The site on this Mycoplasma Asp23/Gls24 family envelope stress response protein posed a mixed chemical problem. It combined exposed aliphatic side chains, backbone groups available for hydrogen bonding and a lysine-rich helix, so a nanobody had to cover greasy surface without stranding the polar groups beside it. All structures and outcomes described here were computed, and none was measured.

Target sequence: MSWINVSYHSDQVYVVQESAILDSIKLCFANNKQIKLVNRPRISIDSKRNNCYIFLDVKVKLNSNKKVNVIIKELTKSIETSVKKLINITPKNIQISLLSLY

Starting nanobody: QVQLQESGGGLVQPGGSLRLSCAASGDISNSLLVGWYRQAPGHQRELVAVKLRNGSTEYTESVKGRFTISRDNARKMVYLQMNSLKPEDTAVYYCNAVPQLTTKNRDYDDDYWGQGTQVTVSS

Computed backbone of the complex, before any changes:
Amino acid sequence: MSWINVSYHSDQVYVVQESAILDSIKLCFANNKQIKLVNRPRISIDSKRNNCYIFLDVKVKLNSNKKVNVIIKELTKSIETSVKKLINITPKNIQISLLSLY
Amino acid sequence: QVQLQESGGGLVQPGGSLRLSCAASGDISNSLLVGWYRQAPGHQRELVAVKLRNGSTEYTESVKGRFTISRDNARKMVYLQMNSLKPEDTAVYYCNAVPQLTTKNRDYDDDYWGQGTQVTVSS
């Protein structure tokens, strides 16, 4: 089980479990009708345990009124915002692999 | 950073064929997708064909079976073979490439577009 240490008030640390980050990511997808997960998100916690890399395999709706890059950018920003609320830092990277269109 | 240039458009009779080419000024092999869009006068730009990095292809319904997208990463080329052309295929055709998006480059990197090439299908 992986975790992130989050600094709070400069003299305190609390723990965010990897599963909480994963659940936050899954909620961003549940709220979006134009993009879906294909596989479980992969989260790589850095060696200092204060940040992470996020890797997502997705499929995007073909007949959307929005362009694919816009759909992906908006989702990525939603995930960035949600994860930042949990770990108090922007994830080092959110990388998207587009596996199919539906 | 990457420039796309289309070629191969022109005037063709109904039932005819054209092959559009798109030359990239840089490496697009890591793009999430490459694709072709078209825009007829008075209409919004619409998707025609896309090819994903993993090789999967998708087409808008009106061109399935008639159009084929392909790519040559070594030559930095994207192609659209258009067969059995109809008057409703008349449009400016645009090449598109969507780069690999990351949090680091999301706000600065947009997708790449060519200038367009006119295809006119007329008797």

Residues are numbered sequentially along each chain, not by an antibody scheme. In the starting model, CDR2 lay against the target's C-terminal stretch, Leu98 to Leu101. CDR3 spanned the target's helix, from Asn69 to Glu80, and its strand, from Asn93 to Ile96.

## Mutant 1: S56P and D110Y

With S56P in CDR2 and D110Y in CDR3, the nanobody ranked far lower than the start. Its Ser56 had only grazed target Leu99, while its Asp110 had formed a salt bridge with target Lys73. The mutant could not be placed reliably, so either the lost charge or proline's backbone constraint may have been responsible.

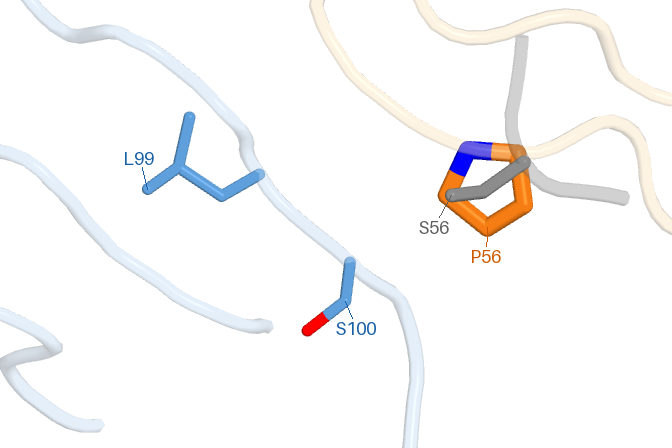
S56P beside target Leu99 and Ser100, with the old side chain gray, the new one orange and target residues blue. Only one of the repeated predictions is pictured each time, with dashes for its possible hydrogen bonds; only those that persist from model to model count as bonds in the text.

## Mutant 2: E58Y

E58Y in CDR2 ranked higher and became the best design so far. The glutamate had rested against target Leu62 and Leu101. Tyrosine lay against target Ser100 and Leu101 and hydrogen-bonded to the latter's backbone. An aromatic ring probably suited this leucine-rich patch better than a carboxylate, which is costly to remove from water.

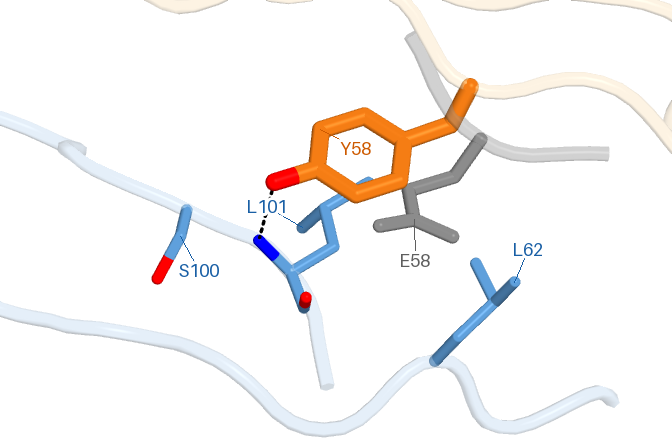
E58Y with target Leu62, Ser100 and Leu101.

## Mutant 3: Y58V and D109E

Combining Y58V in CDR2 with D109E in CDR3 left the ranking about level, and neither was kept. Valine still touched target Leu101 but lacked tyrosine's hydrogen bond. Meanwhile, the backbone of binder Glu109 bonded to target Lys73, and binder Asp110 gained a bond to target Asn69. Gains may have offset losses, or a small hydrophobe may have sufficed at position 58.

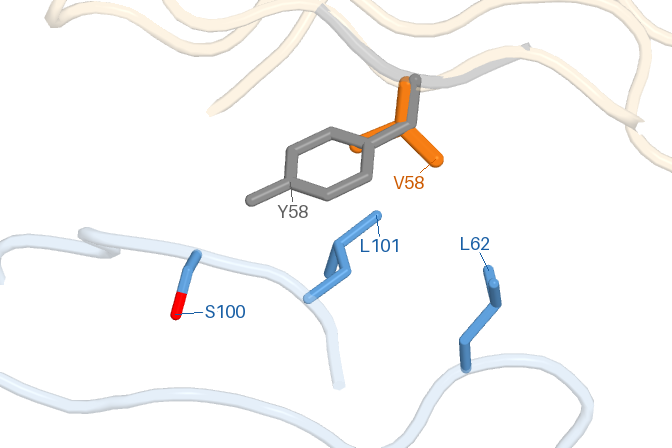
Y58V with target Leu62, Ser100 and Leu101.

## Mutant 4: L52F and D107G

The mutant carrying L52F in CDR2 and D107G in CDR3 ranked far lower. Binder Leu52 had nestled against target Leu98, Ser100 and Leu101, whereas binder Asp107 had no lasting contact. No dependable binding arrangement emerged. A poor fit of the larger ring was a plausible cause, although glycine could also have loosened CDR3.

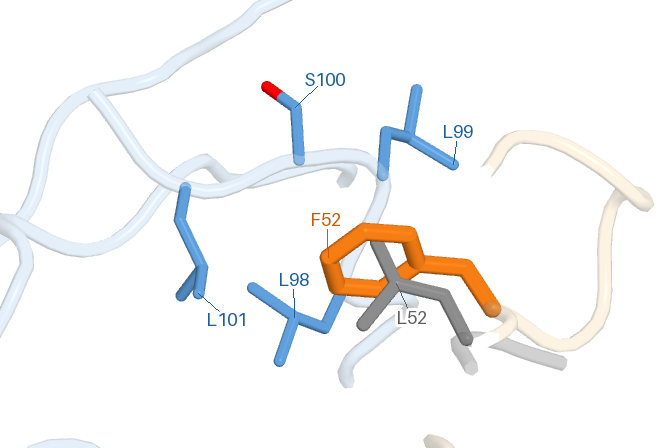
L52F beside target Leu98, Leu99, Ser100 and Leu101.

## Mutant 5: V98H and R106Y

Two CDR3 changes, V98H and R106Y, together ranked lower. Histidine retained valine's contact with target Asn69 and added a hydrogen bond. Tyrosine exchanged arginine's salt bridge to target Glu80 for a hydrogen bond and lay along target Thr76 and Lys77. Binder Thr103 gained bonds to the target strand, but binder Asp111 lost its packing against target Asn69. The contacts did not readily explain the drop.

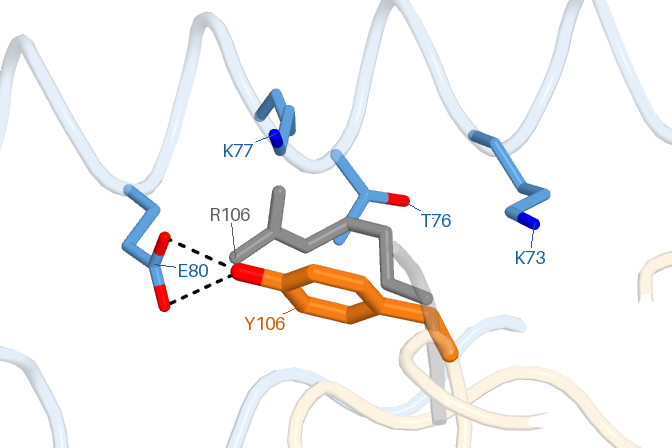
R106Y with target Lys73, Thr76, Lys77 and Glu80.

## Mutant 6: R106Y

On its own, R106Y ranked about the same as the best design so far and was not kept. Arginine had paired with target Glu80 but sat near the like charge of target Lys77. Tyrosine replaced both effects with packing along the helix, apparently an even trade. This pointed to V98H as the likely liability in the previous mutant.

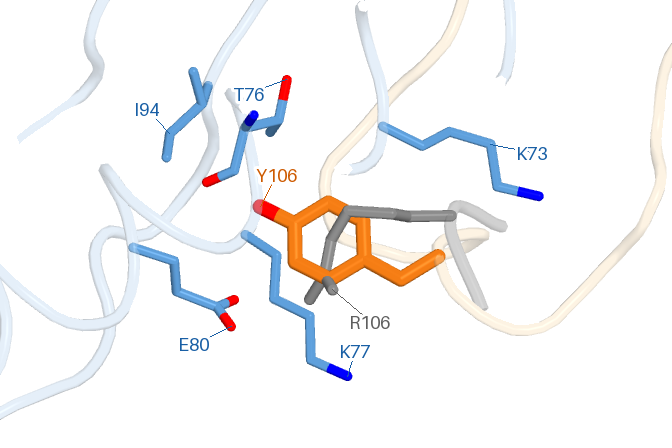
R106Y among target Lys73, Thr76, Lys77, Glu80 and Ile94.

## Mutant 7: R106A and Y108L

R106A and Y108L in CDR3 made no clear difference to the ranking and were set aside. Alanine gave up the salt bridge to target Glu80, and leucine lost tyrosine's faint contact with target Lys73, while binder Leu101 gained contact with target Asn69. The arginine therefore seemed dispensable in this background.

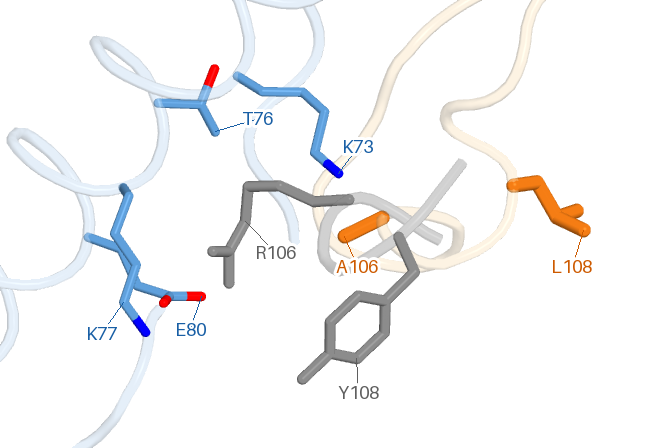
R106A and Y108L with target Lys73, Thr76, Lys77 and Glu80.

## Mutant 8: T102G and Y108D

The ranking held roughly steady with T102G and Y108D in CDR3, and neither was carried forward. Glycine brushed target Asn93 and Ile94 as lightly as threonine had, and aspartate found no stable partner. Neither original side chain appeared to contribute much to the interface.

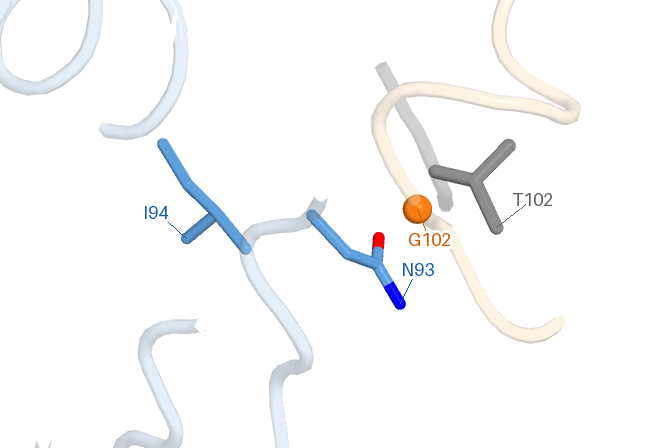
T102G near target Asn93 and Ile94.

## Mutant 9: V50A and Y108R

V50A in CDR2 with Y108R in CDR3 ranked higher, and both joined the best design so far. Alanine largely withdrew from target Leu101, and arginine made no persistent contact. Nearby, binder Leu52 and Ser56 engaged target Leu99, while binder Tyr58 reached target Leu62 and gave up its hydrogen bond. A smaller residue at position 50 may have let CDR2 settle differently, though this pair could not separate the two changes.

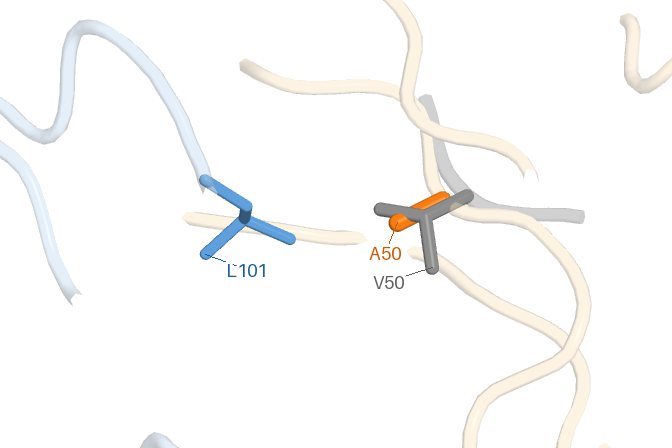
V50A beside target Leu101.

## Mutant 10: L52Y and Q100Y

Introducing L52Y in CDR2 and Q100Y in CDR3 sent the ranking far lower. Binder Leu52 had contacted the whole target stretch from Leu98 to Leu101, while binder Gln100 had only skimmed target Gln95 and Ile96. The mutant's position on the target was uncertain. Suspicion again fell on a ring at position 52, though the second tyrosine could not be cleared.

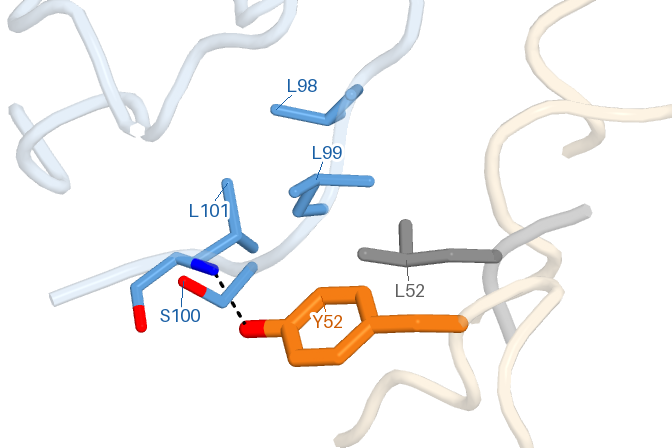
L52Y with target Leu98 through Leu101.

## Mutant 11: L52W and D111L

L52W in CDR2 paired with D111L in CDR3 also ranked far lower. Besides the well-packed leucine, the binder lost an aspartate that had formed a salt bridge with target Lys67 and touched target Asn69. With no trustworthy complex to inspect, tryptophan's bulk and the missing charge both remained possible causes.

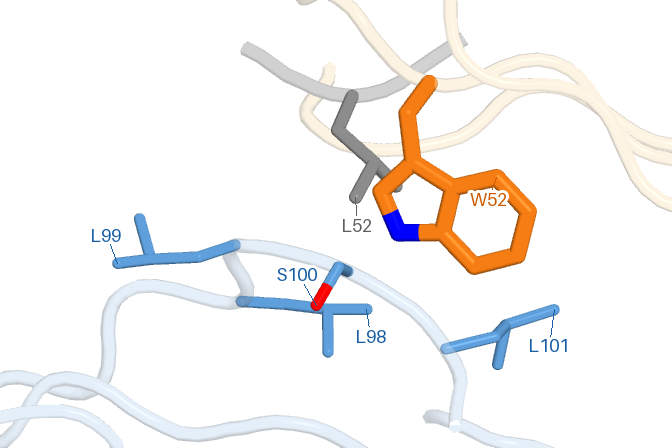
L52W with target Leu98 through Leu101.

## Mutant 12: S56N and V98I

S56N in CDR2 and V98I in CDR3 ranked higher and were both carried forward. Asparagine preserved serine's hydrogen bond to the backbone of target Leu99. Isoleucine kept valine's contact with target Asn69 and extended to target Val68. That added nonpolar packing offered a reasonable explanation, although neither change was tested alone.

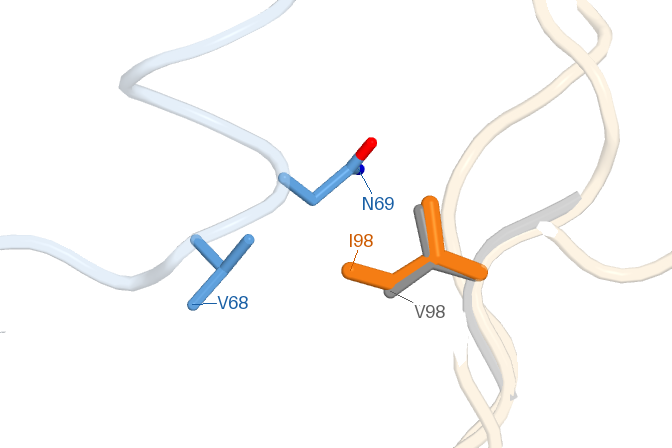
V98I beside target Val68 and Asn69.

## Mutant 13: N54I and Q100V

The design ranked lower with N54I in CDR2 and Q100V in CDR3. The binder's asparagine and glutamine had hydrogen-bonded to the target backbone at Leu99 and Ile96, respectively. Isoleucine merely leaned on that leucine, valine had no consistent contact, and binder Leu33 lost target Leu98 and Leu101. Nonpolar side chains cannot satisfy backbone polar groups, which probably contributed to the loss.

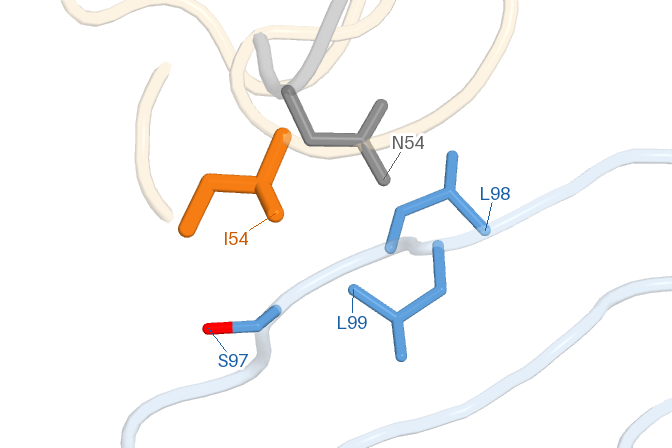
N54I with target Ser97, Leu98 and Leu99.

## Mutant 14: A50V

Restoring valine in CDR2 through A50V ranked lower, so alanine stayed. Both side chains made only marginal contact with target Leu101. With valine, however, binder Leu33 lost target Leu98 and Leu101, and the binder's framework Gln44 lost a hydrogen bond to target Ser64. This single change supported alanine at position 50, probably because it left room for other residues to pack.

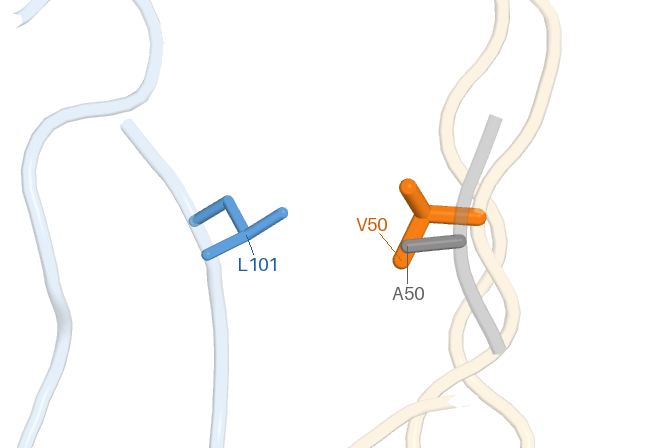
A50V beside target Leu101.

## Mutant 15: T103I

T103I in CDR3 ranked higher and was adopted. Threonine had sat loosely near the start of the target strand. Isoleucine fitted against target Thr90, Pro91, Asn93 and Ile94, and its backbone hydrogen-bonded to that asparagine. The larger, nonpolar branch apparently filled this spot well enough to outweigh lost framework contacts with target Ser64 and Lys67.

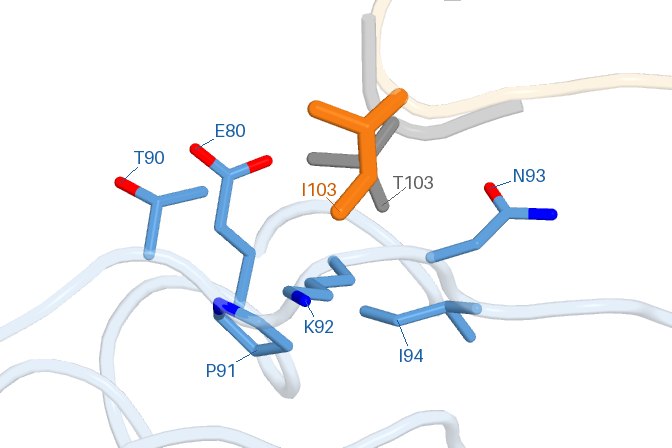
T103I among target Glu80 and Thr90 through Ile94.

## Mutant 16: L52R and R106I

A far lower ranking followed L52R in CDR2 and R106I in CDR3. The first put a charge where the binder had met the target's C-terminal leucines, and the second removed the salt bridge to target Glu80. The prediction gave no reliable placement. Since position 106 had tolerated tyrosine and alanine, L52R was the likelier cause.

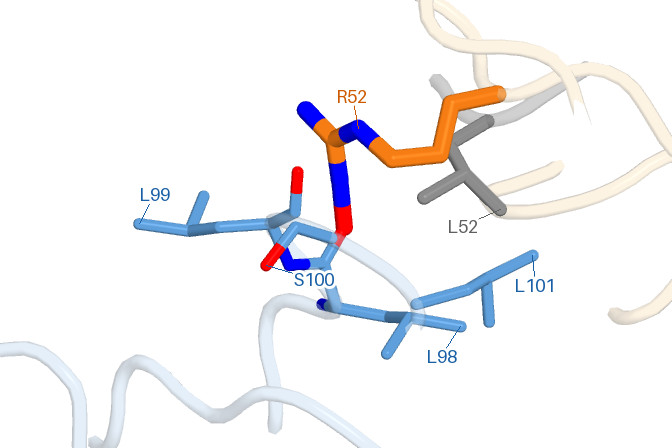
L52R with target Leu98 through Leu101.

## Mutant 17: L33Y

The single CDR1 change L33Y ranked far lower. Leucine had lain against target Leu98 and Leu101, whereas tyrosine contacted target Val68 instead. Binder Asp110 also lost its salt bridge to target Lys67. The ring was probably too large for the space that leucine had occupied, with effects reaching CDR3.

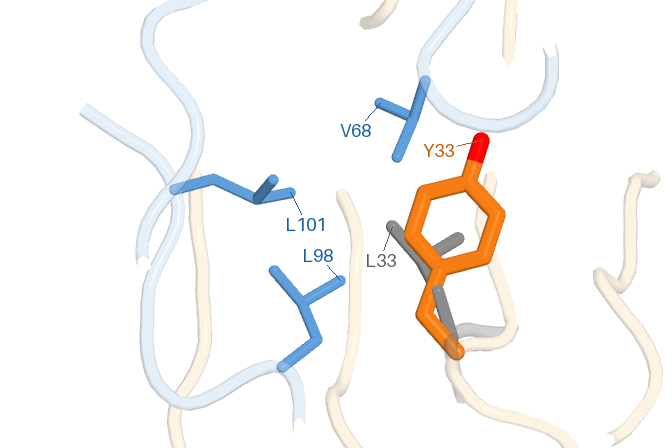
L33Y with target Val68, Leu98 and Leu101.

## Mutant 18: I103T and R106Y

I103T and R106Y in CDR3 ranked lower and were not kept. Threonine hydrogen-bonded to the backbone of target Ile94 but surrendered the packing against target Thr90 and Pro91. Tyrosine replaced the salt bridge to target Glu80 with a hydrogen bond, and binder Asp107 and Asp110 lost links to target Lys77 and Asn69, respectively. The earlier single changes suggested that losing isoleucine mattered most.

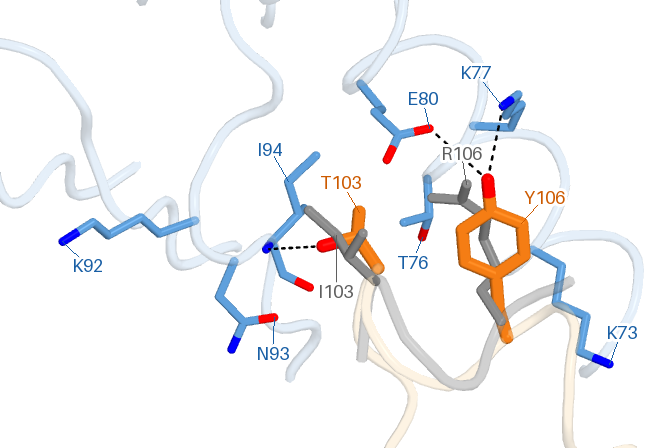
I103T and R106Y with target Lys73, Thr76, Lys77, Glu80 and Lys92 through Ile94.

## The final design

The best design overall was mutant 15, which carried V50A, S56N, E58Y, V98I, T103I and Y108R. It ranked far higher than the start, and its interface was predicted with confidence.

Final sequence: QVQLQESGGGLVQPGGSLRLSCAASGDISNSLLVGWYRQAPGHQRELVAAKLRNGNTYYTESVKGRFTISRDNARKMVYLQMNSLKPEDTAVYYCNAIPQLTIKNRDRDDDYWGQGTQVTVSS

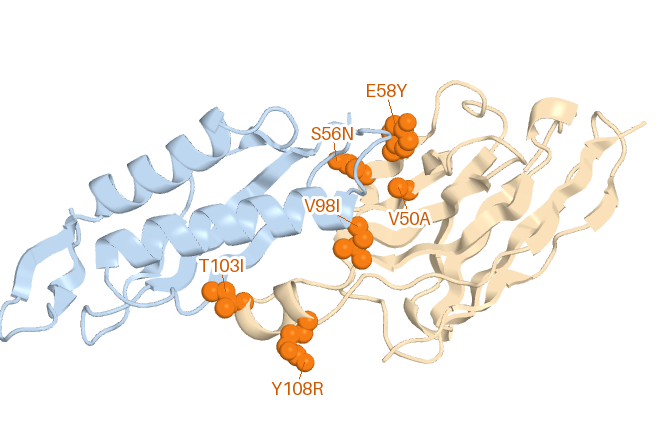
The final complex, with the target pale blue, the binder pale orange and side chains that differ from the start as orange spheres.

The predictions favored closely fitted nonpolar side chains around the target's C-terminal leucines: leucine at binder positions 33 and 52, a small alanine at 50, and tyrosine over glutamate at 58. In CDR3, they favored isoleucine at 103, against target Thr90, Pro91 and Ile94, and probably at 98, beside target Val68.

Around that packing, the favored design kept binder Asn54 and Asn56 bonded to the backbone of target Leu99, and binder Asp110 and Asp111 paired with target Lys67, although these positions were only changed in combination. Binder positions 102, 106 and 108 appeared more forgiving.

The predictions argued against tyrosine at binder position 33 and valine at 50. Less directly, they disfavored aromatic residues or arginine at 52, histidine at 98, and hydrophobic replacements for the amides at 54 and 100 or the acids at 110 and 111.